# Fitting a minibinder to a YolD-like family protein

The site on this YolD-like family protein poses a problem of mixed chemistry. A helix displays oily side chains among acidic groups and histidines, while a nearby loop sets a phenylalanine beside a glutamate. Covering nonpolar surface is generally favorable, but taking water away from the neighboring charges comes at a price.

Target sequence: MPQQYVDIKRQIETQDYFYMPALSDEQIIEINVKLHHYSCMPSSCTIIYHNDHQLHEIDCVIEKIDEFNQEVQVRTCYNHEKLLLNFKFIVEIL

Starting minibinder, 85 residues: MNIADAGLEKLREFRAAGGSDSELRRIAIFWAAMAVAVGAPESQRQRLLSILSEEDQKMVERLAKKYPEIFMHIYEAWAREQAAQ

All structures and outcomes here are computed, and none has been measured in the lab. Each variant is made from the current lead and compared with it.

## The middle of the target helix

The binder bearing F71L is predicted to engage the target about as tightly as the starting design. In binder helix 5, leucine meets the target's Val33 as phenylalanine does, suggesting that a ring is optional. Binder Leu63 loses touch with target Glu30, and binder Ile70 with Val33, at no evident cost. The start remains the current lead.

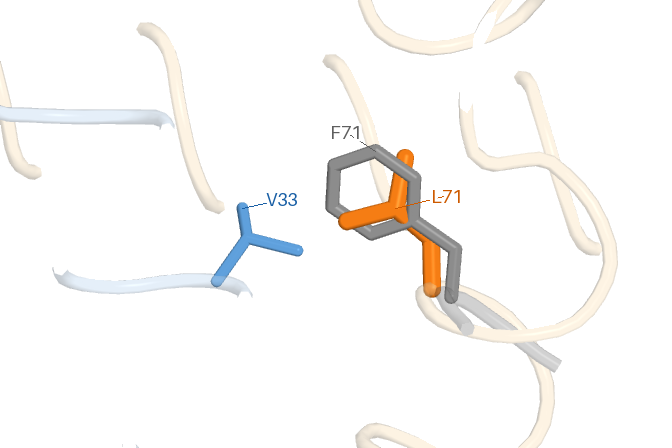
F71L beside target Val33, with the old side chain in gray, the new one in orange and target residues in blue. Throughout, dashed lines are the polar contacts of just the one model drawn; the discussion ignores those that don't recur across predictions.

Predicted affinity following I74T turns out far lower. Ile74, also in binder helix 5, rests against the target's Val33 and His36, whereas threonine only grazes target His37. The smaller, more polar side chain probably leaves this patch poorly covered, so Ile74 stays.

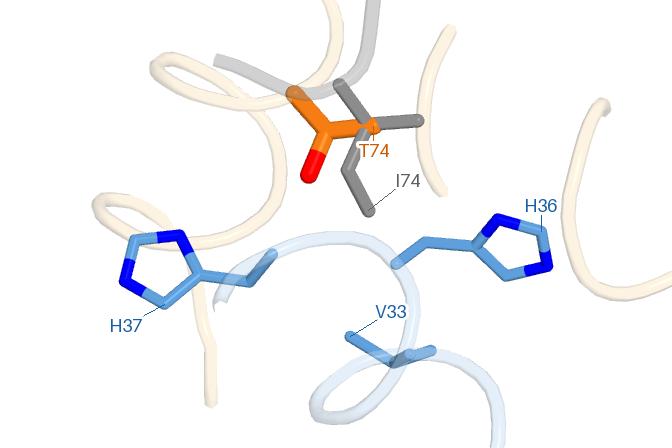
I74T with target Val33, His36 and His37.

With F30Y, modelled binding goes up. The ring in binder helix 2 keeps its contact with target Val33 and now reaches target Ile29 too. Broader coverage may help, though the added hydroxyl shows no hydrogen bond to the target. This variant becomes the current lead.

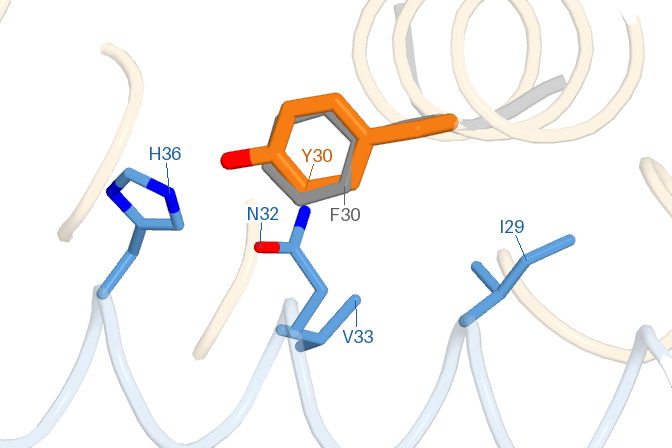
F30Y among target Ile29, Asn32, Val33 and His36.

The swap I70E brings a predicted gain in binding. Isoleucine in binder helix 5 touches the target's Val33 and His37, and glutamate retains only His37. Elsewhere, binder Arg25 stops nestling against target Asp25 but keeps their salt bridge. A polar group may suit the histidine's surroundings, although the contacts do not establish why. Glu70 is carried forward.

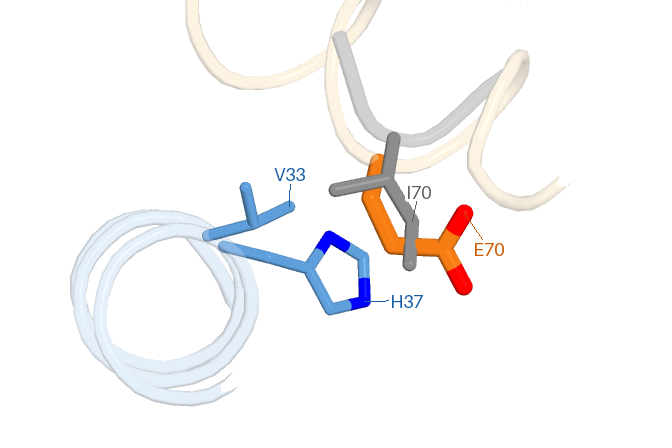
I70E beside target Val33 and His37.

## Around the acidic end of the helix

The binder bearing K10L/R62E/Y67E is expected to hold the target far less tightly than the current lead does. In the lead, binder Lys10 and Arg62 form salt bridges with target Glu67 and Glu26, respectively. Binder Tyr67, in a loop, hydrogen-bonds to target Glu30 and lies against it, Val33 and Lys34.

The variant cannot be placed reliably on the target. Removing positive charges and adding negative ones plausibly repels this acidic surface, but no single swap can be blamed, and none is kept.

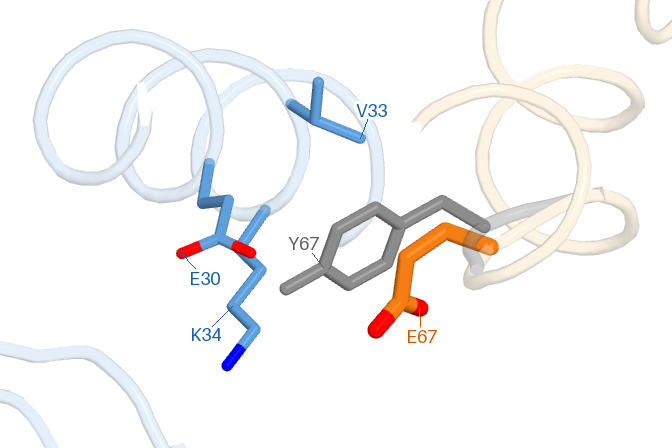
Y67E near target Glu30, Val33 and Lys34, with the variant laid onto the earlier design's pose.

Computed affinity after Y67D is lower. Aspartate still touches target Val33, but gives up tyrosine's hydrogen bond and its contact with target Lys34, and puts a negative charge near target Glu30. Lost coverage and repulsion may both contribute. New contacts from binder Leu63 to target Glu26 and binder Lys66 to Glu30 do not compensate, and Tyr67 stays.

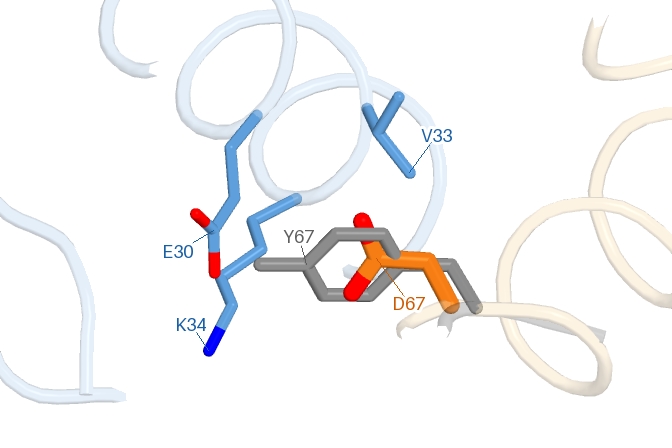
Y67D with target Glu30, Val33 and Lys34.

For R26K/M59G/H73Y, predicted binding stays about where it was. Lysine in binder helix 2 preserves arginine's salt bridge to target Asp25 and its fit against Asp25, Ile28 and Ile29 on the target. Glycine in helix 4 gives up methionine's contact with target Glu26.

In helix 5, tyrosine loses histidine's hydrogen bond to target His37, but still touches His37 and Met41 and adds target Cys40. The swaps could be individually harmless or could offset one another. The lead is unchanged.

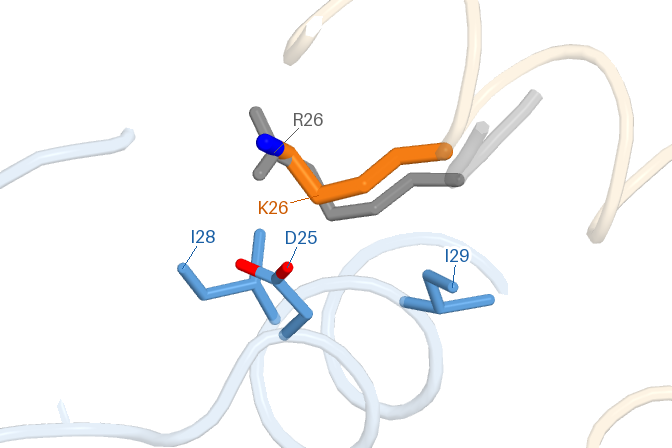
R26K beside target Asp25, Ile28 and Ile29.

Changing the binder by Y67I sharply impairs modelled binding. Isoleucine touches the target's Glu30 and Val33 but lacks the hydrogen bond and the reach to Lys34, and binder Lys10 loses its salt bridge to target Glu67. Since a neutral replacement also suffers, charge alone seems insufficient to explain this position's sensitivity. Tyrosine, with its long ring and polar tip, is retained.

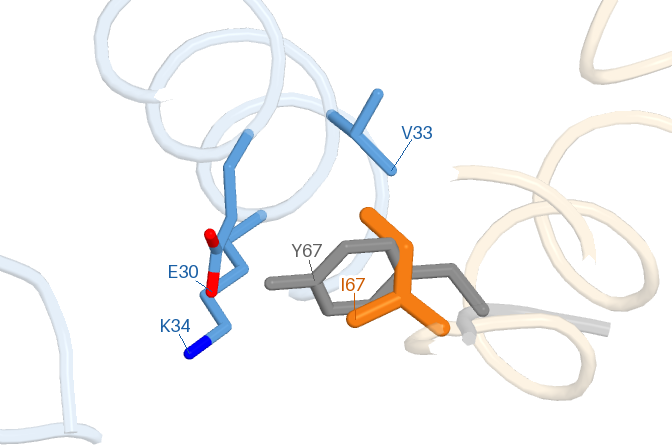
Y67I with target Glu30, Val33 and Lys34.

The R26Y variant is predicted to bind about as tightly as the current lead. Tyrosine covers the same target residues, Asp25, Ile28 and Ile29, with a hydrogen bond to Asp25 replacing the salt bridge. Binder Tyr30 loses contact with target Ile29. Reach and a polar end may matter more than charge at binder position 26, but the lead keeps arginine.

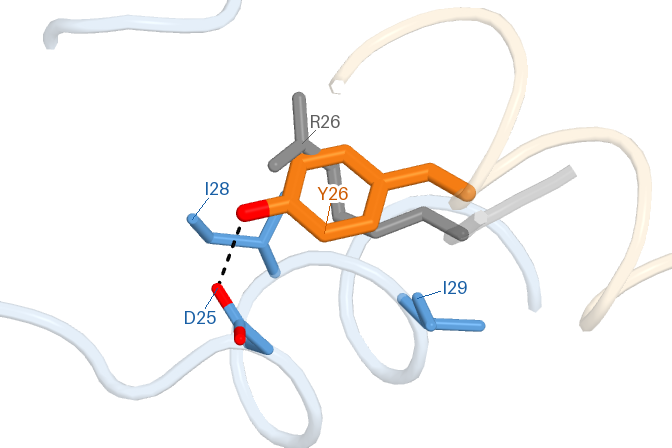
R26Y beside target Asp25, Ile28 and Ile29.

## The rim and beyond

Expected affinity following A33S/V38A/H73D is essentially unchanged. Binder positions 33 and 38, in helix 2, have no persistent contact with the target before or after. Aspartate at 73 keeps histidine's contact and hydrogen bond with target His37 while letting go of target Met41, which seems dispensable in this combination. These swaps are set aside.

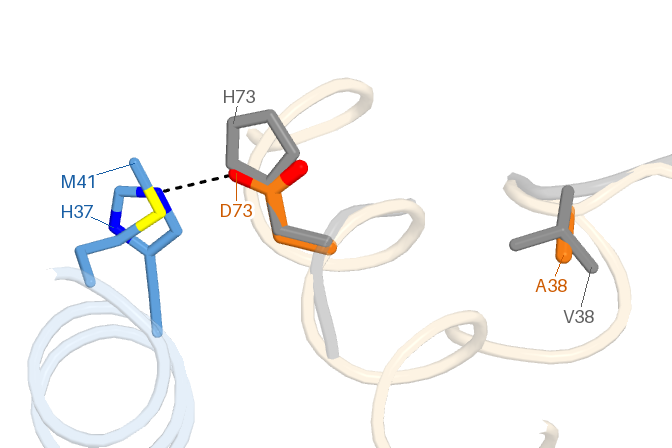
H73D and V38A, shown with target His37 and Met41.

With N2T, computed binding holds roughly steady. Neither asparagine nor threonine settles against the target from this loop at the binder's N-terminus, which fits the outcome. Asn2 remains.

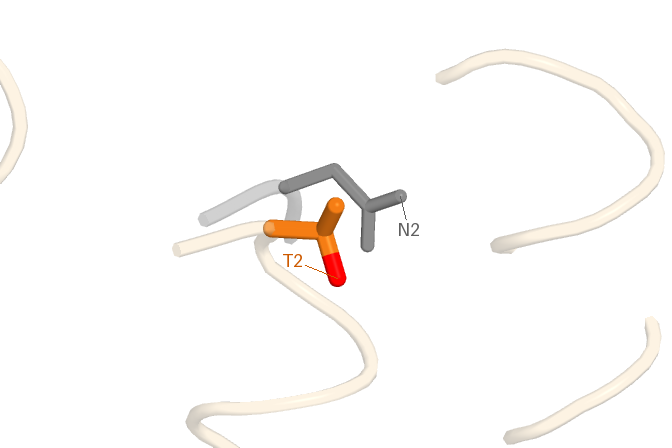
N2T, with no target residue close enough to be drawn.

The swap R62H has little net effect on predicted binding. In binder helix 4, the salt bridge to target Glu26 becomes a hydrogen bond, and neighboring Leu63 loses contact with target Glu30. A polar partner for Glu26 appears sufficient, though Arg62 stays in the lead.

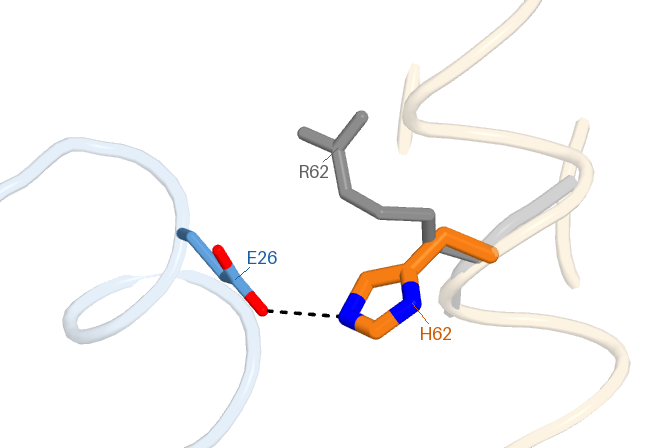
R62H beside target Glu26.

The binder bearing R25K is modelled to engage the target about as tightly as the current lead. Either side chain forms a salt bridge from binder helix 2 to target Asp25, so the shape of the positive group seems unimportant. Arg25 is kept.

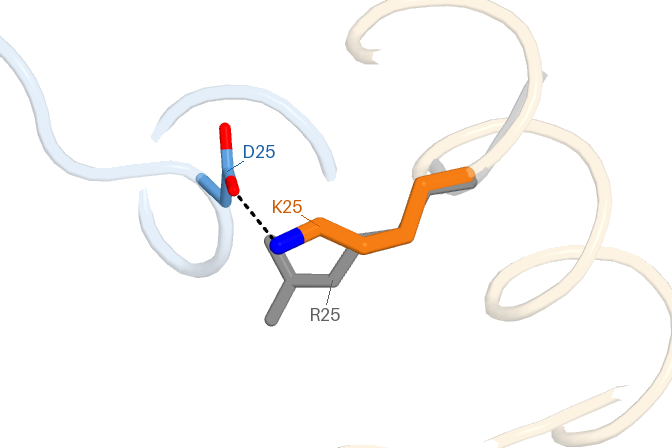
R25K beside target Asp25.

## The target loop and the helix face

Predicted affinity following L11V/G19F/Y30F turns out higher. Position 11, in binder helix 1, makes no lasting target contact with either side chain. At binder loop position 19, glycine has no steady partner, while phenylalanine lies against the target's Phe68 and Gln70. The restored Phe30 keeps tyrosine's contacts with target Ile29 and Val33 and adds Asn32 and His36.

The new ring against the target loop is an appealing explanation, especially as tyrosine was favored at 30 earlier, but no variant isolates it. All three swaps enter the current lead.

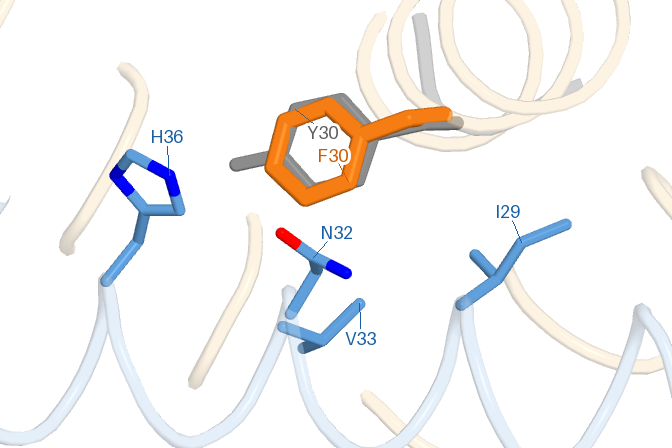
Y30F among target Ile29, Asn32, Val33 and His36.

With L63R, modelled binding drops steeply. Leucine in binder helix 4 sits against the target's Ile29 and Glu30, and the arginine variant has no dependable bound arrangement. Despite the nearby acids, this position probably needs to cover nonpolar surface, a poor job for a long, charged side chain. Leu63 stays.

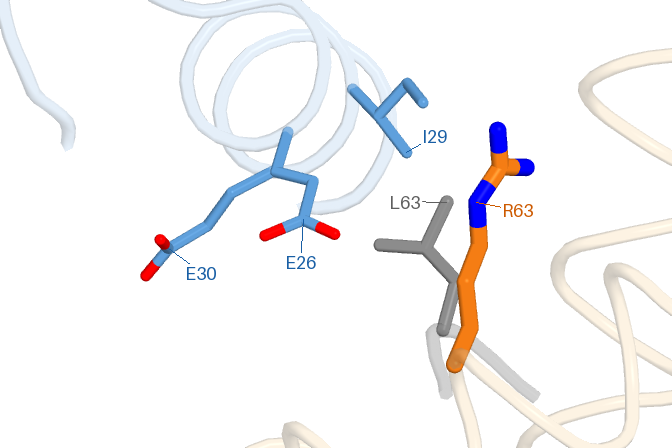
L63R with target Glu26, Ile29 and Glu30.

Changing the binder by I29Y weakens predicted binding. Both side chains touch the target's own Ile29 from binder helix 2. With tyrosine, however, binder Phe30 loses that same partner and binder Leu63 loses target Glu30. The larger ring may crowd its neighbors, and the swap is dropped.

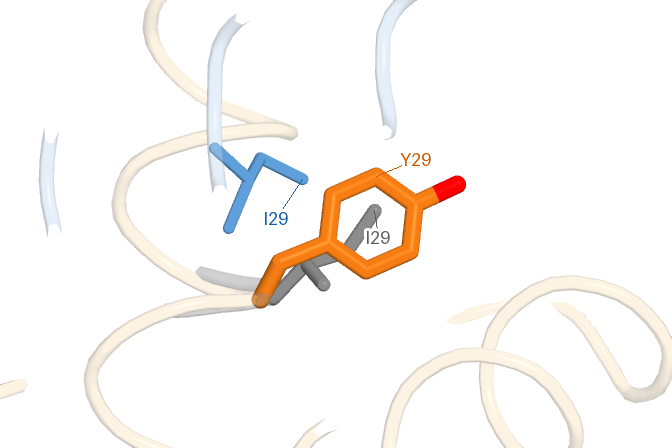
The binder's I29Y beside target Ile29.

## The whole interface

The best design overall is the L11V/G19F/Y30F variant, which inherits Glu70. With position 30 back to phenylalanine, it differs from the start by L11V/G19F/I70E. It is predicted to bind far better than the start, with a confidently modelled interface.

Final sequence: MNIADAGLEKVREFRAAGFSDSELRRIAIFWAAMAVAVGAPESQRQRLLSILSEEDQKMVERLAKKYPEEFMHIYEAWAREQAAQ

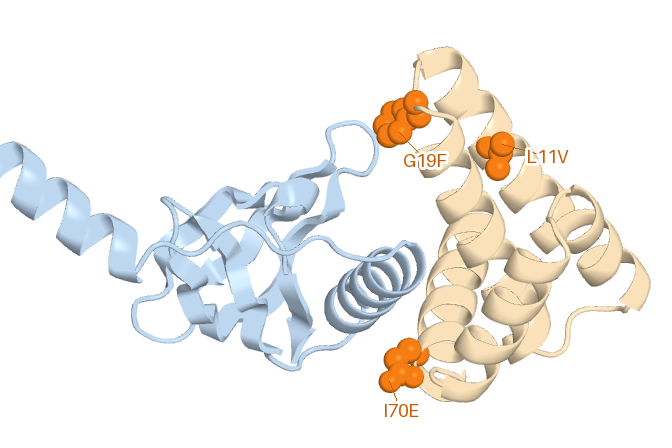
The final complex, with the target in pale blue, the binder in pale orange and the side chains that differ from the start as orange spheres.

The predictions favor a nonpolar cover over the target's Ile29 and Val33. On the binder, that means aliphatic side chains at 29, 63 and 74, an aromatic ring at 30, and phenylalanine or leucine at 71. Binder Tyr67 is preferred for spanning target Glu30, Val33 and Lys34, and glutamate beats isoleucine at 70, beside target His37. Binder Phe19 joins Phe14 and Ala17 against target Phe68, though its benefit is seen only alongside other swaps.

Around this core, the favored designs offer positive or hydrogen-bonding partners to the target's acids from binder positions 10, 25, 26, 62 and 66, with some freedom of choice shown at 25, 26 and 62. The predictions argue against a small polar residue at 74, arginine at 63, a bulky ring at 29, trading away Tyr67, and turning extra negative charge toward the acidic end of the target helix.